The surface covered by this nanobody was a largely helical face of a COX assembly mitochondrial protein from flowering plants. It combined leucine, valine and alanine side chains with several glutamines and charged residues, and a loop near the target's N-terminus lay alongside.

The target sequence was: MQAVGSETIPPECERLHSALRECHRRISPGTGREVSCRHLNRGLAQCLVSVACPGEAELVRSLCASGGTSLKRSQCQQAQLSLSICLSSHQN

The starting nanobody was: QVQLQESGGGLVQAGGSLRLSCATSTHDDVVVINAWFRQAPGKEREFVAVLNWIAPITDYANSVKNRFTISRDNAKNTVYLQMNSLKPEDTAVYYCAAVFFLIRRRRLRPSFNWGQGTQVTVSS

Folding the sequences together gives this model.
């Protein structure tokens, strides 16, 4: 089930969402929250993006993971563009 | 509605530096992308820098590479653009942009947000 943009967190992402909300509840804003909760924020972002735009998210992770050639940099840039286009189609 | 607020623009001589800031009004957003764009008079808005949290990576337009640095202070929910070795060609209105998921409001669609812009003027 993919419920991006609904009032319901996708089932795949529910544990991360709950963990992040609890981390934020325990720790007020500031450096302590950022140090303690950052990995949950990134994990949840990755999960939500993978539900909304699975192919594009995988391309960004695979093509942007290595440095190197001008071709790889171009492929990474194109992957980022494709992800942005996909995410914009989920607005509204 | 989440708002992005730019600050730090101004007048600076060529060769100088400025740091732009972009703050969000909420601390519970799940950030996906932070970016800076700029628009000079009579030109289209152009990409300057991006921080993509999915990879994660930073990337820059060729015209600013090695002179500008995008970064984020997660404790303050603020994104920065450090601009060094400024040139008159860098004169523009600078806009921050972001893609978030807004958890607190139970809006799980990605939200694309722009600031109102801050003027940077580089004199010779």
């Amino acid at each position: 089930m993919q419920a991006v943009g609904s009032e319901t967190i996708p089932p795949e992402c529910e544990r991360l969402h709950s963990a992040l909300r609890e981390c934020h509840r325990r720790i007020s804003p500031g450096t302590g929250r950022e140090v303690s909760c950052r990995h949950l924020n990134r994990g949840l972002a990755q999960c939500l993006v993978s539900v909304a735009c699975p192919g594009e998210a995988e391309l960004v992770r695979s093509l942007c993971a290595s440095g190197g050639t001008s071709l790889k940099r171009s492929q990474c840039q194109q992957a980022q563009l494709s992800l942005s286009i996909c995410l914009s189609s989920h607005q509204n | 509605q989440v708002q992005l607020q730019e600050s730090g623009g101004g007048l600076v001589q060529a060769g100088g530096s400025l740091r732009l800031s972009c703050a969000t009004s909420t601390h519970d957003d799940v950030v996906v992308i932070n970016a800076w764009f700029r628009q000079a008079p009579g030109k289209e808005r152009e990409f300057v820098a991006v921080l993509n949290w999915i990879a994660p990576i930073t990337d820059y337009a060729n015209s600013v590479k090695n002179r500008f640095t995008i970064s984020r202070d997660n404790a303050k929910n603020t994104v920065y653009l450090q601009m060094n070795s400024l040139k008159p060609e860098d004169t523009a209105v600078y806009y921050c942009a972001a893609v978030f998921f807004l958890i607190r409001r139970r809006r799980l669609r990605p939200s694309f947000n722009w600031g109102q812009g801050t003027q940077v003027t580089v004199s010779s």

Every structure and outcome here was computed rather than measured, with each sequence change judged by how a prediction model rated the interface. Residues are numbered sequentially along each chain, without an antibody numbering scheme, and every substitution was made in the binder.

## Step 1: I54V and A55T

In simulations of the complex, the I54V and A55T variant was predicted to bind less favorably than the starting design. In the binder's CDR2, Ile54 had rested against the target's Gln46, Val49 and Val60, with a backbone hydrogen bond to Gln46. Its neighbor Ala55 had just reached the target's Val60 and Cys64. Valine shortened one side chain while threonine enlarged the other, and either might have disturbed the fit. The variant could not be placed reliably on the target, so we had no new contacts to examine.

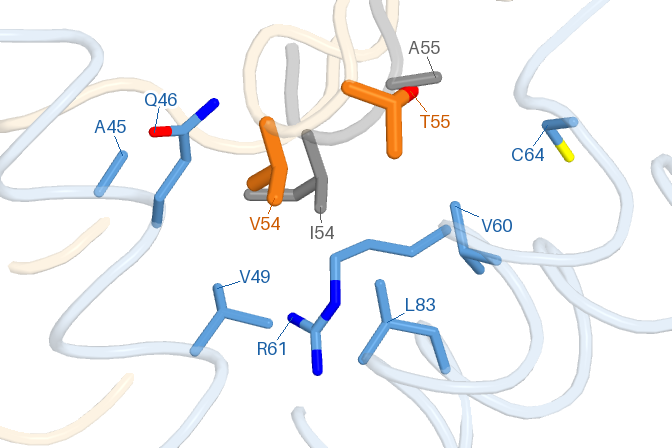
I54V and A55T are shown near the target's Gln46, Val49, Val60 and Cys64, with old side chains in gray, new ones in orange and target residues in blue. Here and below, any dashes link polar atoms that lie close in one sampled model; only those that persist from model to model count as bonds in the text.

## Step 2: N52L and F101I

With N52L and F101I, predicted binding came out far weaker than for the starting design. The binder's Asn52, in CDR2, had formed a hydrogen bond with the target's Gln80, which a leucine side chain cannot do. Its Phe101, in CDR3, had covered the target's Leu48 and Val49, and isoleucine offers a smaller surface than that ring. No dependable arrangement emerged, and either loss could have mattered.

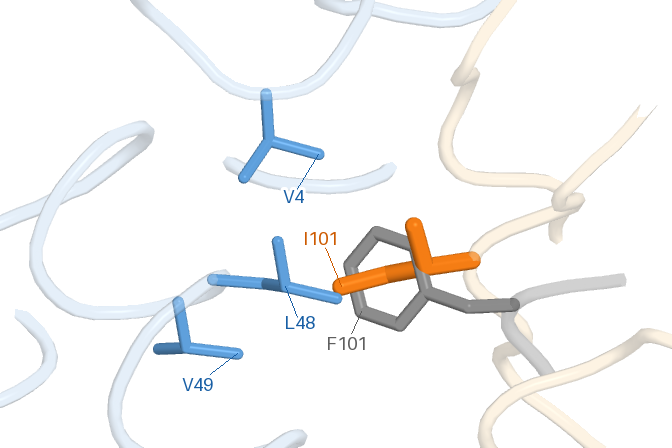
F101I is shown with the target's Val4, Leu48 and Val49.

## Step 3: V50D

The V50D variant was predicted to be a much weaker binder than the starting design. Val50, in the binder's CDR2, had only brushed the target's Gln80, and the variant's position on the target was uncertain. Why would so light a contact matter? One possibility was that aspartate put a charge in a sheltered spot, where shedding water is costly, or unsettled the nanobody itself.

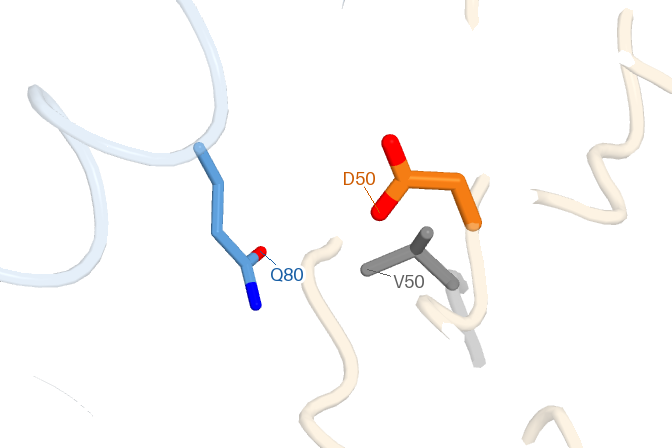
V50D is shown beside the target's Gln80.

## Step 4: V31I and L102E

Once V31I and L102E were made, the binder was expected to grip the target more loosely than the starting design did. Its Val31, in CDR1, had grazed the target's Asn41 and Ala45, while its Leu102, in CDR3, had no lasting contact. With no trustworthy model of the new complex, the contacts left this result unexplained.

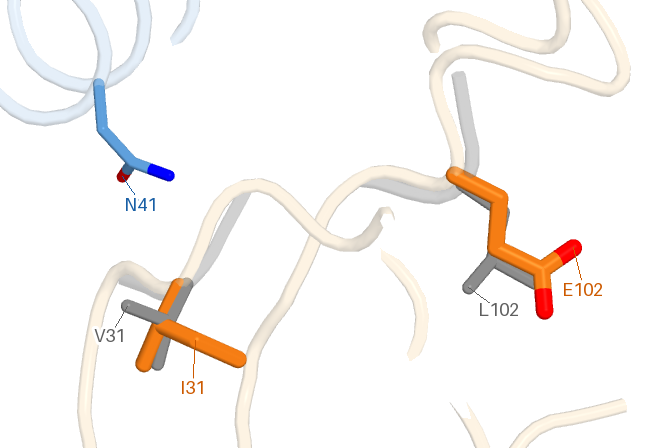
V31I and L102E are shown with the target's Asn41.

## Step 5: V30Y and R106Y

Following V30Y and R106Y, the modelled binder held the target far less tightly. Val30, in its CDR1, had nestled against the target's Leu44 and Ala45. Arg106, in its CDR3, had skimmed the target's loop at Ser6, Glu7 and Thr8. A tyrosine ring may have been too bulky for the valine's place, though the arginine's charge disappeared at the same time. The prediction settled on no convincing complex.

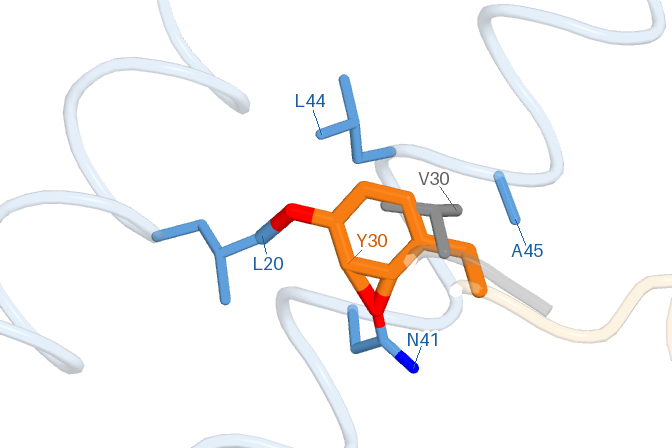
V30Y is shown among the target's Leu20, Asn41, Leu44 and Ala45.

## Step 6: P56Y and I57D

In simulations, the P56Y and I57D variant was predicted to bind far less favorably than the starting design. In the binder's CDR2, Pro56 had lightly touched the target's Arg42, and Ile57 had leaned on the target's Cys64. Removing proline loosens a backbone constraint, and aspartate is a poor substitute in a nonpolar contact. Both were plausible costs, but the variant could not be positioned with confidence.

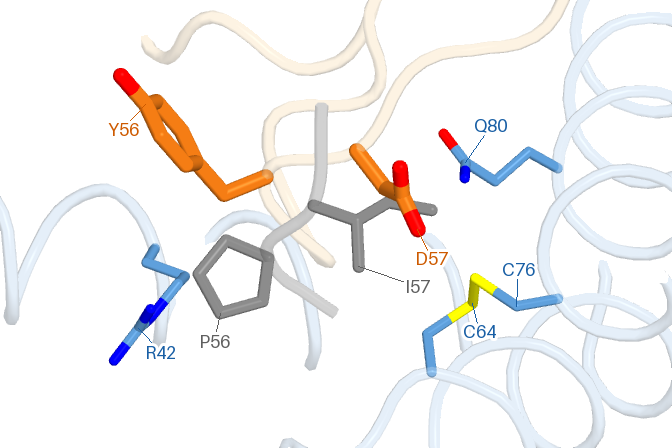
P56Y and I57D are shown with the target's Arg42, Cys64, Cys76 and Gln80.

## Step 7: V31Q

With V31Q, computed binding came out stronger than for the starting design, and we carried this variant forward as the best design so far. The binder's Gln31 grazed the target's Asn41 and Ala45 just as valine had, so local contacts did not explain the gain.

The differences appeared in CDR3. The binder's Arg106 gained a salt bridge with the target's Glu14 and a backbone-to-backbone hydrogen bond with the target's Ile9, while its Phe112 lost contact with the target's Leu87. Glutamine may therefore have helped indirectly, by changing how the loops sat.

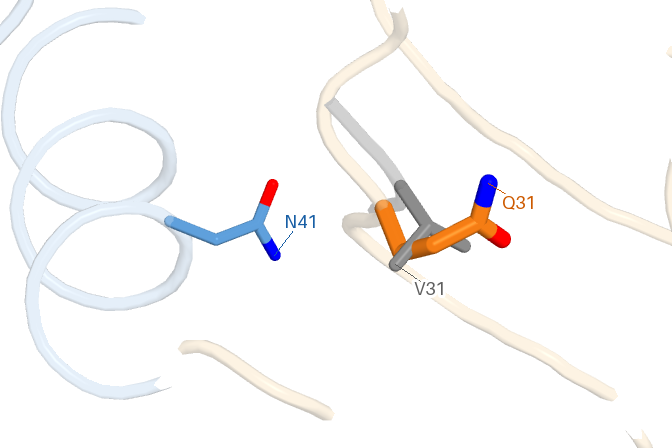
V31Q is shown beside the target's Asn41.

## Step 8: V30H

The V30H variant was predicted to be a much weaker binder than the best design so far. The binder's Val30 had fitted against the target's Asn41, Leu44 and Ala45, and with histidine there was no reliable placement. Because this substitution came alone, it pointed squarely at position 30. Together with the earlier tyrosine, it suggested that a polar aromatic ring was ill suited to this mostly nonpolar spot.

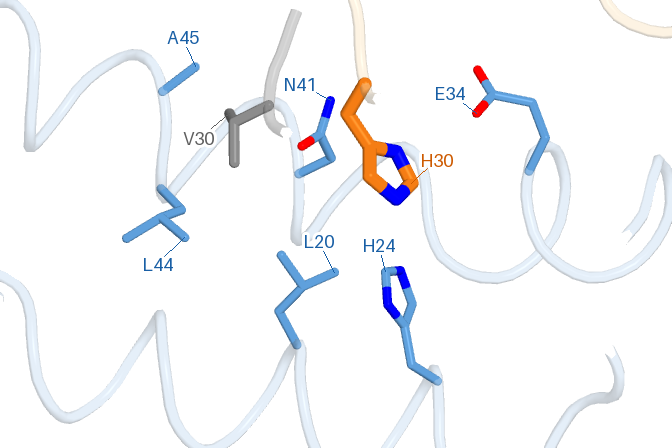
V30H is shown with target residues including His24, Asn41, Leu44 and Ala45.

## Step 9: I54V and F112E

Once I54V and F112E were made, the binder was expected to grip about as tightly as the best design so far, which we kept. Its Val54 preserved the backbone hydrogen bond to the target's Gln46 and still met Val49 and Val60, trading packing against Ala45 and Gln46 for the target's Ala57 and Leu83. In CDR3, the binder's Glu112 retained phenylalanine's backbone hydrogen bond to the target's Gln91 and added a hydrogen bond to the target's Ser88.

So valine could be accommodated at position 54 in this setting. That cast some suspicion on A55T in step 1, although both the parent design and the accompanying substitution differed.

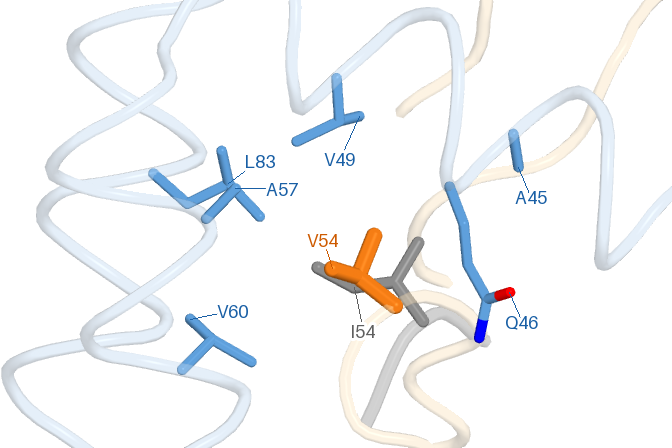
I54V is shown among the target's Ala45, Gln46, Val49, Ala57, Val60 and Leu83.

## Step 10: N52H and W53Q

Following N52H and W53Q, the modelled binder held the target far less tightly. Its Asn52 had both pressed against and hydrogen-bonded to the target's Gln80, while its Trp53 had brushed the target's Arg38 and Arg42. The variant found no credible position. Histidine can form hydrogen bonds, but perhaps not with asparagine's geometry. Both replacements of Asn52 had now fared badly, though neither was tested alone.

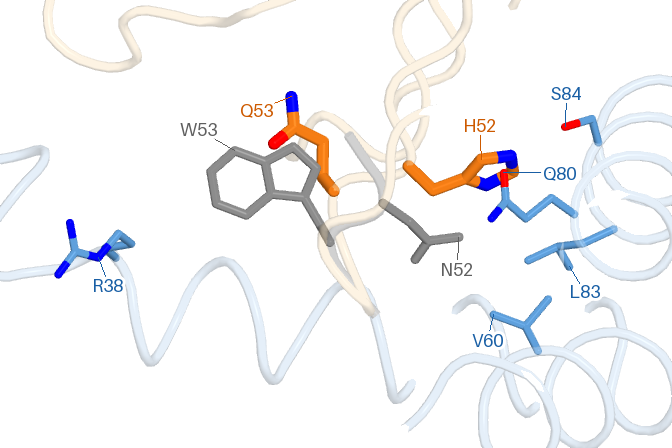
N52H and W53Q are shown with target residues including Arg38, Val60 and Gln80.

## Step 11: R106W

In simulations, the R106W variant was predicted to bind less favorably than the best design so far. The binder's Arg106 had supplied a salt bridge to the target's Glu14 and a backbone hydrogen bond to the target's Ile9. Tryptophan kept neither and made only glancing contact with the target's Glu7 and Thr8. A flexible, positive side chain appeared to suit this acidic neighborhood better than a large neutral ring.

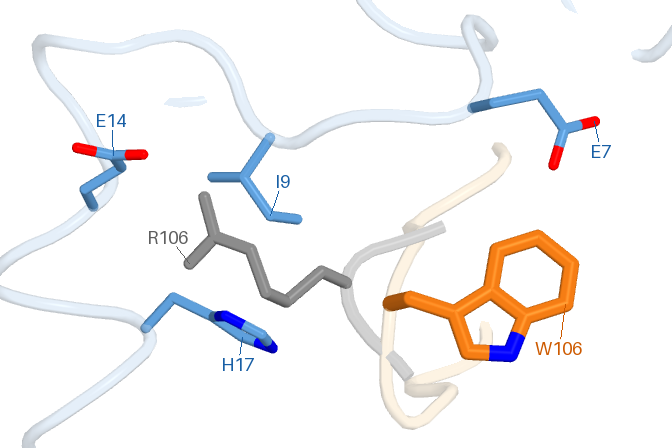
R106W is shown with the target's Glu7, Ile9, Glu14 and His17.

## Step 12: L108K

With L108K, predicted binding came out about equal to the best design so far, and the substitution was not kept. Leu108, in the binder's CDR3, had rested on the target's Leu48. Lysine lay instead along the target's Ser6, Thr8 and Pro10, with a backbone hydrogen bond to Glu7. Other contacts came and went across the interface, and the exchanges apparently balanced.

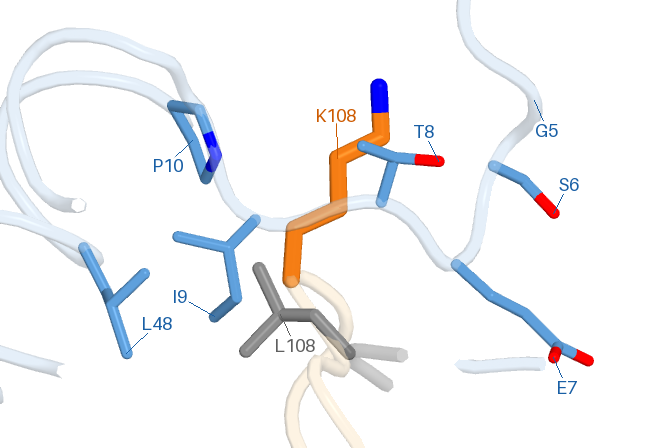
L108K is shown with the target's loop from Gly5 to Pro10 and its Leu48.

## Step 13: I103L

The I103L variant was predicted to bind much like the best design so far, which again stayed in place. Ile103, in the binder's CDR3, had contacted the target's Ile9 and His17. Leucine reached the target's Leu20 and His24 and made a backbone hydrogen bond to His17. Elsewhere the binder's His27 gained contacts, while its Arg106 and Phe112 lost backbone hydrogen bonds. This region seemed to allow more than one comparable arrangement.

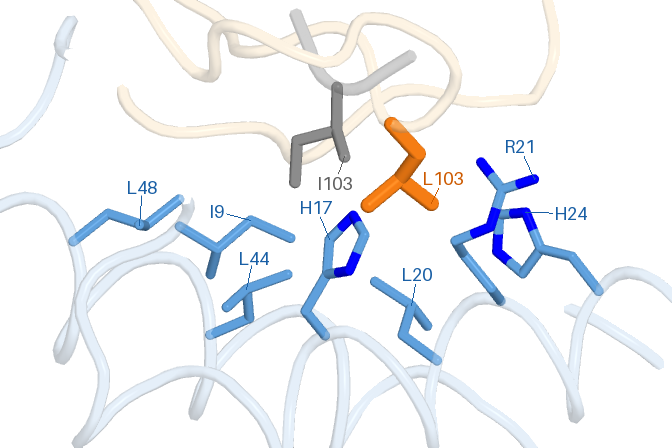
I103L is shown with target residues including Ile9, His17, Leu20 and His24.

## Step 14: V30I

Once V30I was made, the binder was expected to grip the target more tightly, and it became the best design so far, with V31Q retained. Its Ile30 kept valine's contacts with the target's Leu44 and Ala45 and gave up the one with Asn41. With no new partner to explain the gain, a reasonable inference was that one extra carbon filled this nonpolar spot more snugly, without the shape or polarity of histidine or tyrosine.

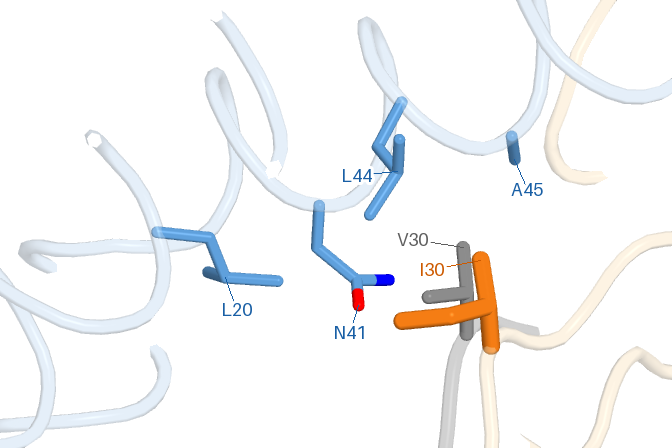
V30I is shown among the target's Leu20, Asn41, Leu44 and Ala45.

## Step 15: P56D and L108N

Following P56D and L108N, the modelled binder held the target far less tightly. Its Asp56 kept proline's contact with the target's Arg42 and even added a salt bridge. Its Leu108 had met the target's Leu48 and shared a backbone hydrogen bond with Glu7, whereas Asn108 touched the target's Thr8 and hydrogen-bonded to that residue's backbone. The binder's Phe101 also lost the target's Leu87, and its Arg106 lost the backbone bond to Ile9.

A new salt bridge was thus no guarantee of improvement. Lost proline rigidity or lost nonpolar packing may have outweighed it, although lysine at position 108 had left Leu48 without a net penalty.

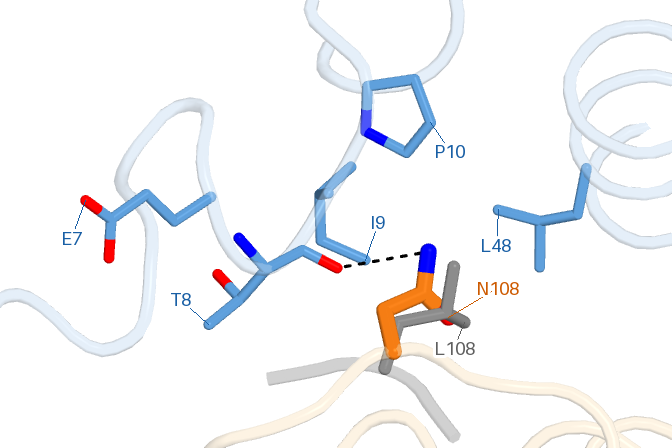
L108N is shown with the target's Glu7, Thr8, Ile9, Pro10 and Leu48.

## Step 16: I103Q and L108F

In simulations, the I103Q and L108F variant was predicted to bind more favorably than the best design so far, and both substitutions were carried forward. The binder's Ile103 had lain against the target's Ile9 and His17, whereas Gln103 only brushed His17. Its Leu108 had contacted the target's Leu48 and the Glu7 backbone, whereas Phe108 spanned the target's Ile9, His17 and Leu48. The ring seemed to take over the surface that isoleucine vacated, but neither substitution was tested alone, so the credit belonged to the pair.

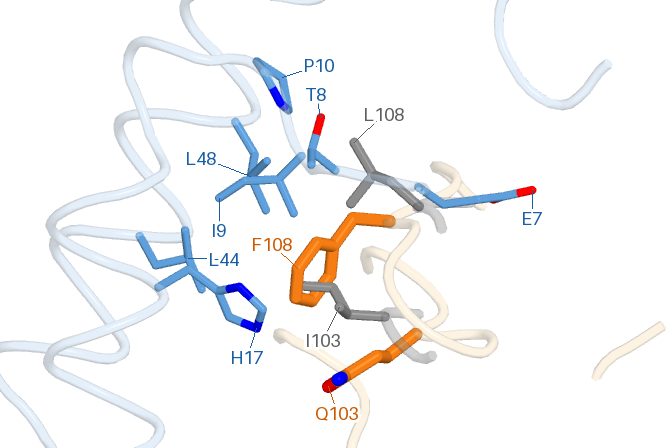
I103Q and L108F are shown with target residues including Ile9, His17, Leu44 and Leu48.

## Step 17: I54L

With I54L, computed binding came out weaker than for the best design so far, so isoleucine stayed. The binder's Leu54 met the same target residues, Ala45, Gln46, Val49 and Val60, and kept the backbone hydrogen bond to Gln46. Nearby, however, the binder's Pro56 lost contact with the target's Arg42. Isoleucine and valine both branch close to the backbone, and leucine's more distant branch may have nudged the loop out of position.

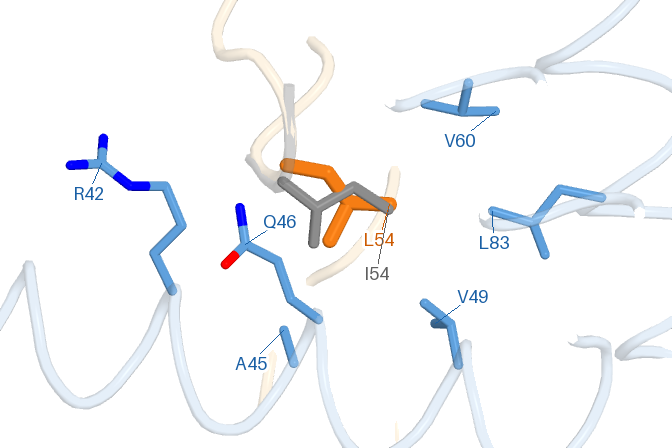
I54L is shown with target residues including Arg42, Gln46, Val49 and Val60.

## What this target wants from a binder

The best design overall came from step 16 and carried V30I, V31Q, I103Q and L108F. It was predicted to bind far better than the starting nanobody, with a confidently modelled interface.

Its sequence was: QVQLQESGGGLVQAGGSLRLSCATSTHDDIQVINAWFRQAPGKEREFVAVLNWIAPITDYANSVKNRFTISRDNAKNTVYLQMNSLKPEDTAVYYCAAVFFLQRRRRFRPSFNWGQGTQVTVSS

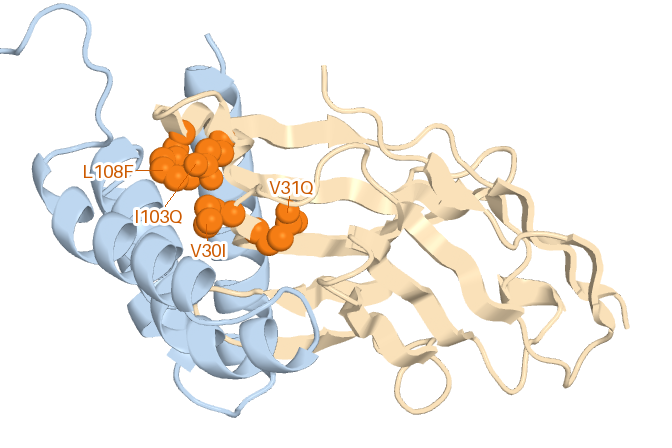
The final complex is shown with the target in pale blue, the binder in pale orange and the side chains that differ from the start as orange spheres.

The predictions favored well-fitted nonpolar side chains over the target's Leu44, Ala45, Leu48, Val49 and Val60. In the binder, that meant isoleucine at 30, isoleucine or possibly valine at 54, and the existing Val32 and Phe101. They also favored Phe108, paired with Gln103, across the target's Ile9, His17 and Leu48. The binder's Ile57 on the target's Cys64, and its Val99, Pro110 and Phe112 along the target's helix from Ser84 to His90, extended the interface.

Among polar residues, the predictions favored glutamine at binder position 31 and arginine over tryptophan at 106, although the Glu14 salt bridge was not among the final design's main contacts. Keeping the binder's Asn52 opposite the target's Gln80, and its Pro56 beside the target's Arg42, also looked prudent, on the weaker evidence of paired substitutions.

The predictions argued against polar rings at binder position 30, aspartate at 50 and leucine at 54. Above all, they favored matching each side chain's shape to its site, since new hydrogen bonds and salt bridges did not reliably bring stronger predicted binding.